Fitting a nanobody to an FCD domain-containing protein

The site on this bacterial FCD domain-containing protein is largely helical and chemically mixed. Leucine, methionine and aromatic side chains lie among arginines, glutamates and amides, so a binder must cover greasy surface while finding partners for nearby polar groups. Everything said here about structure and binding is computed, not measured.

Target: MVQHSGLTQERWSSFSLLHQILMIGNEMNRAKKLFSPLDKTGLIFCYERVIYLTDLTVKSNPMRGLRKELLRWRDLVAEEYINLMSAEAIMPDINRHLKIFKSLLLLNPESAGQIPYLIKS

Starting nanobody: QVQLVESGGGLVQPGGSLRLSCAASGSISSLFLVGWYRQAPGEQRESVASMLNTGSLYYADSVKGRFTISRDNAKNTVALQMNSLKPEDTAVYYCHAISDRGDDYDQYWGQGTQVTVSS

Predicted starting complex, target first:
């Protein structure tokens, strides 16, 4: 179920690609804070929001190479999300989360400049 | 609700300078992102400069080294210093902001200010 009722495809497409990546990164940064103390429900909601925004970003940016990289990145987040939803879930791993978060920012040279600020809290 | 009002546009010769200012009705320090877009006739609106809540600055390649975004917390304004202006910089410049409401993002635009670079 989509949690961003006000964030339509039209509204999201009005943001630049750089801003879209930075806003998804903001959600990954929010999720980072939910690892200690662990808020599993909050993490699930954050990953659902991230996946939703990533899907909007894929549709906003039809460039074949970027689309392929975004879909691959989406798969990394989906794996973490599926683990959280599993009855036999292993403990969420902040180091894996941060690796995934960093790889988002590396998709664009300008967003990579946020890595020292967002990942080295 | 955040209202944004630009000022400082005008006519200038190539090589000249202008300083745009954007006054905000709400605290700019609480916004996720503030910045400037521009739009030339017949073209899409493009991001020119952005300042994130982390303090990081971003510039379009076409303006790097010539334009500087800054903030004045006492006046609650964002400024764009534009040096070494070129005819290609001719556009309407819009103040822009993004707020993070936790469960959604809001986007705000000013009315725009015309910058014309012409000999």
């Amino acid at each position: 179920m989509v949690q961003h009722s006000g964030l339509t495809q039209e509204r999201w497409s009005s943001f630049s690609l750089l801003h879209q990546i930075l806003m998804i990164g903001n959600e990954m940064n929010r999720a980072k804070k939910l690892f200690s103390p662990l808020d599993k429900t909050g993490l699930i909601f954050c990953y659902e929001r991230v996946i939703y925004l990533t899907d909007l970003t894929v549709k906003s940016n039809p460039m074949r190479g970027l689309r392929k990289e975004l879909l691959r990145w989406r798969d990394l987040v989906a794996e973490e999300y599926i683990n959280l939803m599993s009855a036999e879930a292993i403990m969420p791993d902040i180091n894996r989360h941060l690796k995934i978060f960093k790889s988002l920012l590396l998709l664009n040279p300008e967003s990579a400049g946020q890595i020292p600020y967002l990942i080295k809290s | 609700q955040v209202q944004l009002v630009e000022s400082g546009g005008g006519l200038v010769q190539p090589g000249g300078s202008l300083r745009l200012s954007c006054a905000a009705s709400g605290s700019i320090s609480s916004l996720f992102l503030v910045g400037w877009y521009r739009q030339a006739p017949g073209e899409q609106r493009e991001s020119v400069a952005s300042m994130l809540n982390t303090g990081s600055l971003y510039y379009a390649d076409s303006v790097k080294g010539r334009f500087t975004i800054s903030r004045d917390n006492a006046k609650n304004t964002v400024a764009l210093q534009m040096n070494s202006l070129k005819p290609e910089d001719t556009a309407v410049y819009y103040c822009h902001a993004i707020s993070d409401r936790g469960d959604d993002y809001d986007q705000y635009w000013g009315q725009g200010t015309q910058v014309t670079v012409s000999s």

Numbering is sequential along each chain, without an antibody scheme. Replacements are always in the binder, and each step is compared with the running best, initially the starting nanobody.

1. Q: Could you tell me whether Y58F+I98M tends to improve or spoil predicted binding? A: It spoils it badly. Beforehand, CDR2's Y58 lies against target L18, L22 and E110 and hydrogen-bonds to Q114, while CDR3's I98 touches target F15, H19 and M23. Phenylalanine lacks the hydroxyl and methionine is more flexible, but with no reliable placement for the variant, either could be responsible.

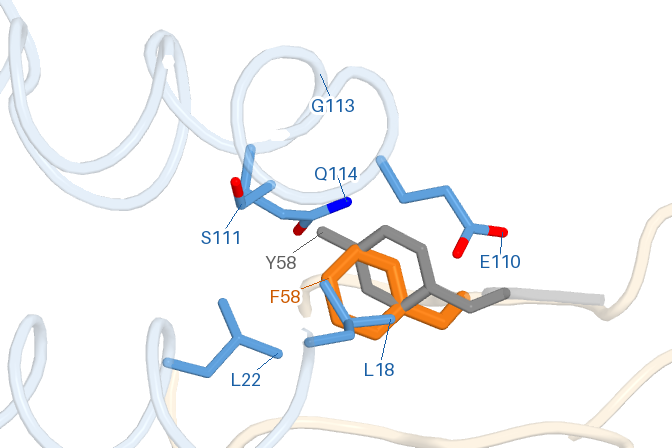
Y58F near target L18, L22, E110 and Q114, with the old side chain gray, the new orange and target residues blue. Throughout, dashed lines are the polar contacts of just the one model drawn; only those that persist from model to model count as bonds in the text.

2. Q: Does L33M+D100G strengthen or weaken the modelled complex? A: It weakens it. CDR1's L33 normally touches target H19, and CDR3's D100 bonds to target N26 and R30. Glycine cannot make those side-chain bonds, a plausible cost, although the variant's position is uncertain and neither replacement is isolated.

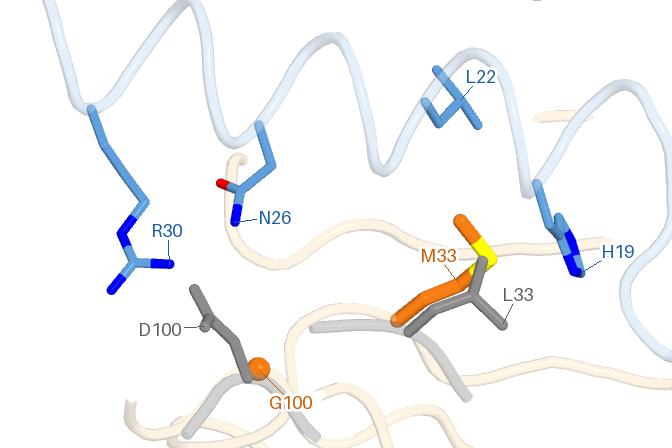
L33M+D100G near target H19, N26 and R30.

3. Q: Does D100N+D106Y gain or lose predicted affinity? A: It gains a great deal and becomes the running best. N100 trades aspartate's salt bridge with target R30 for a hydrogen bond, losing the N26 bond but removing a negative charge near target E27. Also in CDR3, Y106 rests against target R11, which D106 only grazes. Either reduced repulsion or the new packing could outweigh the loss of binder Y37's and S50's bonds to target H19.

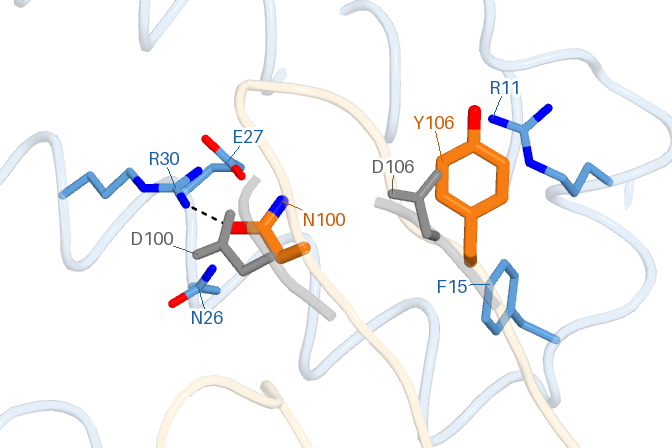
D100N+D106Y near target R11, E27 and R30.

4. Q: Is I98V+Y105N predicted to impair binding, or not? A: It is, severely, and no dependable arrangement emerges. CDR3's Y105 ordinarily covers target F15 and M23 and hydrogen-bonds to N26, E27 and the M23 backbone. Asparagine probably cannot reach so far, while valine offers less hydrophobic surface than I98.

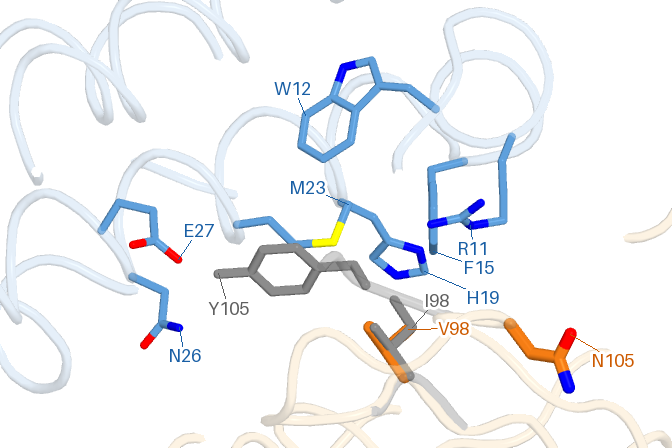
I98V+Y105N laid onto the earlier design's pose, near target F15, H19, M23 and E27.

5. Q: Does L33I tend to improve or spoil modelled binding? A: It improves it and is carried forward. Both side chains touch target H19, and binder Y105 loses contact with target F15, so the contacts do not explain the gain.

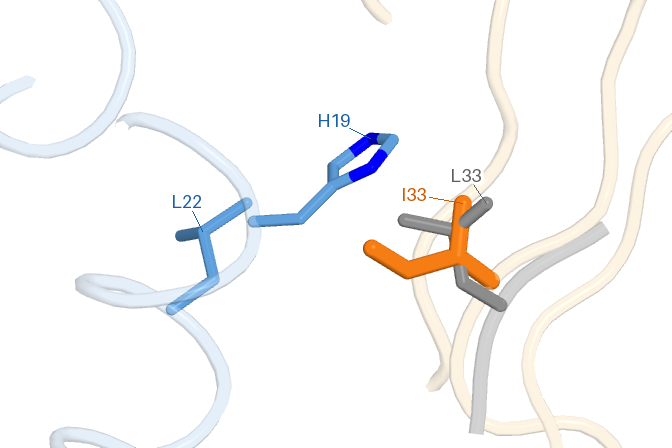
L33I near target H19 and L22.

6. Q: Does Y105L strengthen or weaken the predicted complex? A: It weakens it greatly, leaving the binder's placement unresolved. Leucine is hydrophobic but has neither the ring that lies on target M23 nor a hydroxyl for N26 and E27. This lone replacement suggests that the pocket needs tyrosine's combination of reach and polarity.

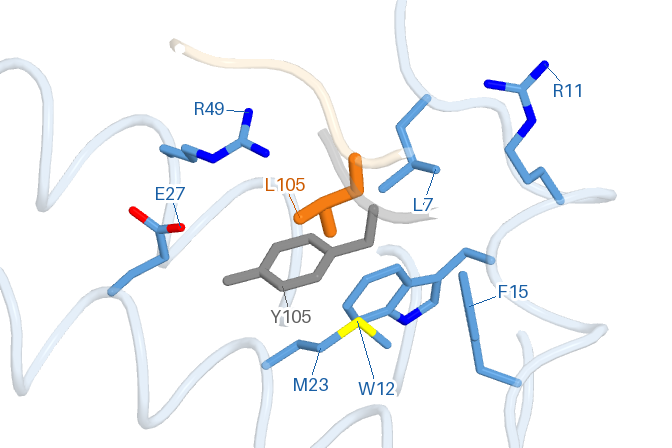
Y105L near target R11, M23 and E27.

7. Q: Does G102D+Y105L gain or lose computed affinity? A: It loses heavily and cannot be placed reliably. CDR3's G102 bonds to target R30 through its backbone. Aspartate might attract that arginine or strain the loop, but Y105L is costly enough alone to hide either effect.

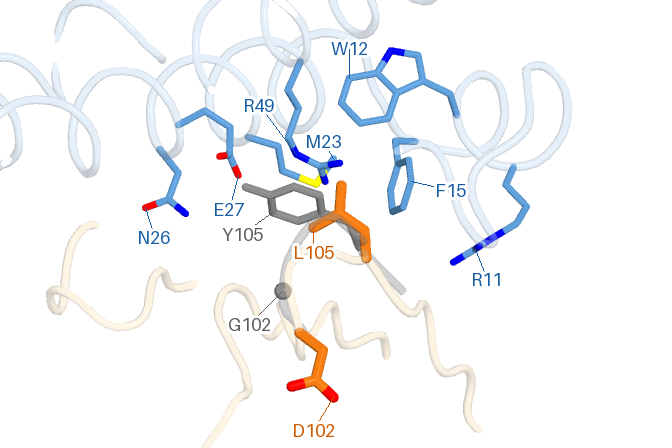
G102D+Y105L near target M23, E27 and R49.

8. Q: Is D104G expected to impair binding, or not? A: It is, sharply. CDR3's D104 forms a salt bridge with target R11, whereas glycine scarcely reaches it. Binder N100 and D103 also lose contacts with target R30 and R49, respectively, suggesting that the aspartate helps position the loop.

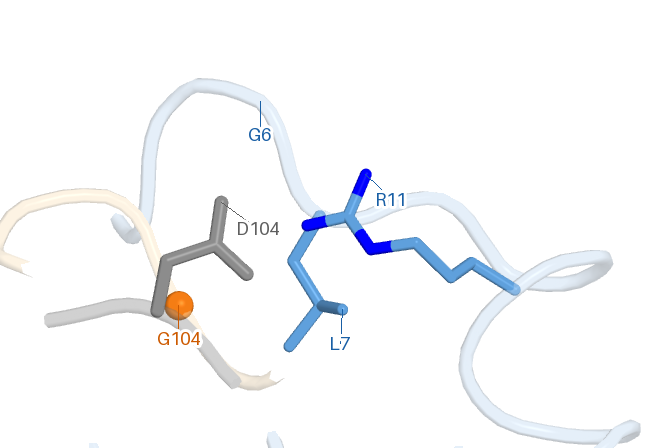
D104G near target G6, L7 and R11.

9. Q: Does I98Y tend to improve or spoil predicted binding? A: It spoils it markedly. I98 fits against target F15 and H19, and a bulky ring may crowd them, though no trustworthy structure shows this. The smaller valine also fares poorly in its pair, consistent with a demand for a particular shape.

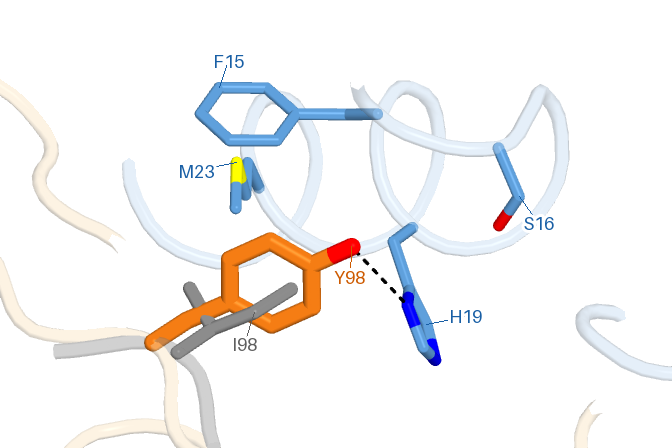
I98Y near target F15, H19 and M23.

10. Q: Does Y58F+I98M strengthen or weaken the modelled complex in the current background? A: It weakens it greatly, again without a settled orientation. Binder Y58 now only leans on target E110, so its hydroxyl looks less important. Suspicion shifts toward I98M beside target F15 and H19, but the pair remains unseparated.

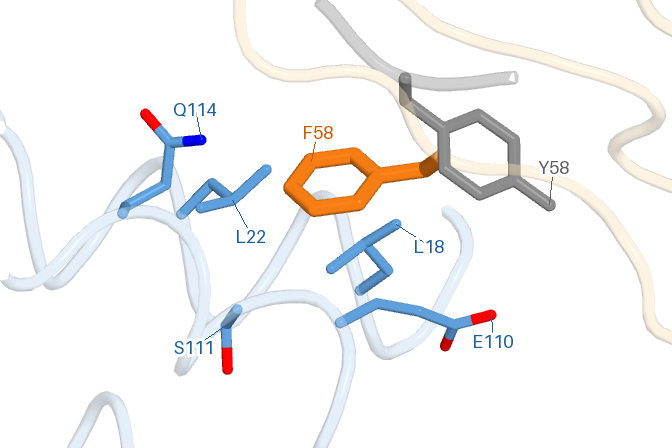
Y58F near target L18, E110 and Q114.

11. Q: Does I33Y+S56I gain or lose predicted affinity? A: It loses substantially. Y33 reaches target L22 as well as H19, and CDR2's I56 exchanges serine's hydrogen bond to target Q114 for packing against Q114, Y117 and L118. Neighbouring binder T54 loses its hold on those same residues, so the added bulk may merely displace useful contacts.

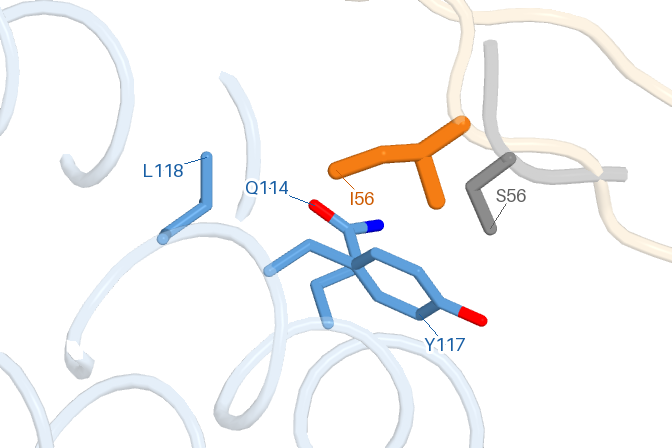
S56I near target Q114, Y117 and L118.

12. Q: Is F32L+Y105V predicted to impair binding, or not? A: It is, drastically, and how the variant sits is unclear. CDR1's F32 spreads across target L22, M23 and N26, next to binder Y105. Shrinking both rings probably leaves M23 poorly covered, although losing the tyrosine could suffice.

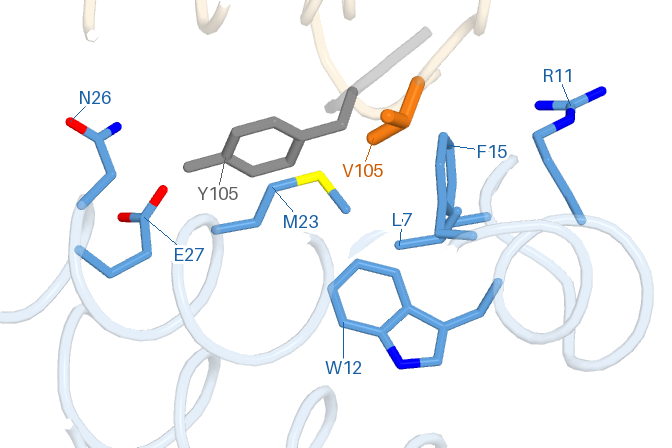
Y105V near target M23, N26 and E27.

13. Q: Does S56V+D104V tend to improve or spoil computed binding? A: It spoils it badly, with no convincing fit. Valine can reproduce neither S56's hydrogen bond to target Q114 nor D104's salt bridge to target R11. Given step 8, the missing charge is a likely contributor.

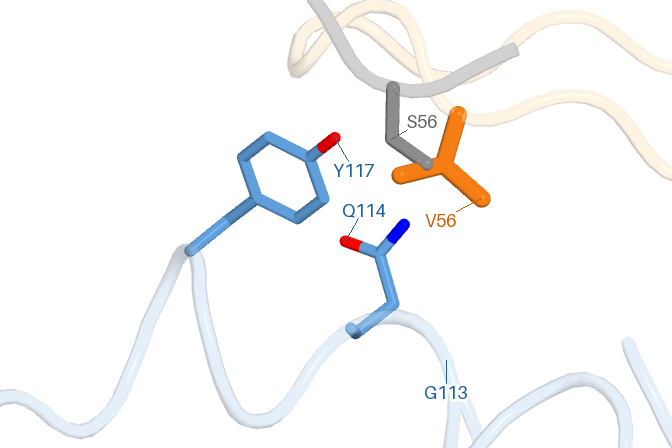
S56V near target G113, Q114 and Y117.

14. Q: Does F32Y+D103G strengthen or weaken the predicted complex? A: It weakens it greatly. Y32 keeps phenylalanine's packing and adds a hydrogen bond to the target L22 backbone. In CDR3, G103 retains only a backbone bond to target R49 in place of a salt bridge, while binder T54 and N100 lose hydrogen bonds. The lost charge or a looser loop may outweigh the new bond.

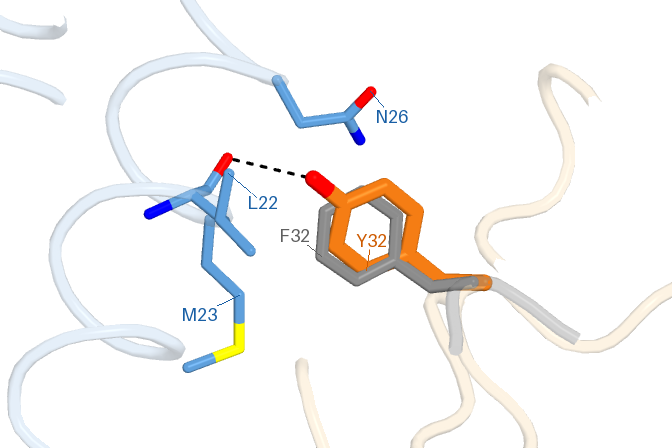
F32Y near target L22, M23 and N26.

15. Q: Does S56M+Y58I gain or lose modelled affinity? A: It gains and becomes the running best. M56 gives up serine's hydrogen bond but lies along target G113, Q114 and Y117, while I58 still touches target E110. Binder T54 adds packing against Q114. Unbranched methionine may fit without displacing this neighbour, though the credit could belong to either replacement.

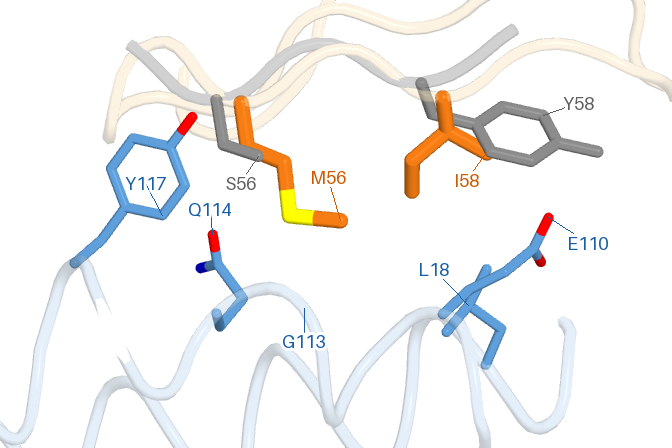
S56M+Y58I near target E110, G113, Q114 and Y117.

16. Q: Is Y105L+Q107L expected to impair binding, or not? A: It is, severely, and the binding geometry is undetermined. CDR3's Q107 normally touches target F15 and hydrogen-bonds to S14, which a leucine side chain cannot do. Its share of the loss is unknown because Y105L is again present.

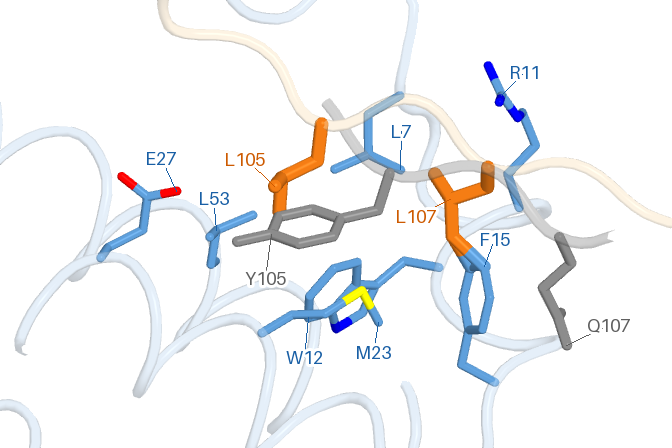
Y105L+Q107L near target R11, F15, M23 and E27.

The best design overall carries L33I+S56M+Y58I+D100N+D106Y. It has a confidently modelled interface and is predicted to bind far better than the starting nanobody.

Final nanobody: QVQLVESGGGLVQPGGSLRLSCAASGSISSLFIVGWYRQAPGEQRESVASMLNTGMLIYADSVKGRFTISRDNAKNTVALQMNSLKPEDTAVYYCHAISNRGDDYYQYWGQGTQVTVSS

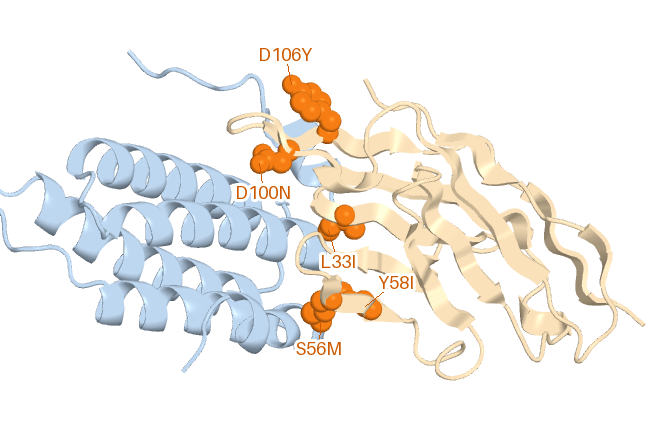
The whole final complex, with the target pale blue, the binder pale orange and side chains that differ from the start as orange spheres.

What does this target want from a binder? The predictions most clearly favor tyrosine at binder position 105, spanning target M23, N26 and E27; aspartate at 104, facing target R11; and isoleucine at 98 and 33, around target H19. Paired replacements support a neutral amide at 100 between target E27 and R30, an aromatic ring at 106 against R11, and methionine at 56 with isoleucine at 58 along the helix bearing Q114. Binder F32, T54, D103 and Q107 also contribute contacts, though their individual importance is untested.

The predictions favor avoiding smaller side chains at 105, loss of the charge at 104, a bulky ring at 98, and added packing that comes at the expense of a neighbour's contacts.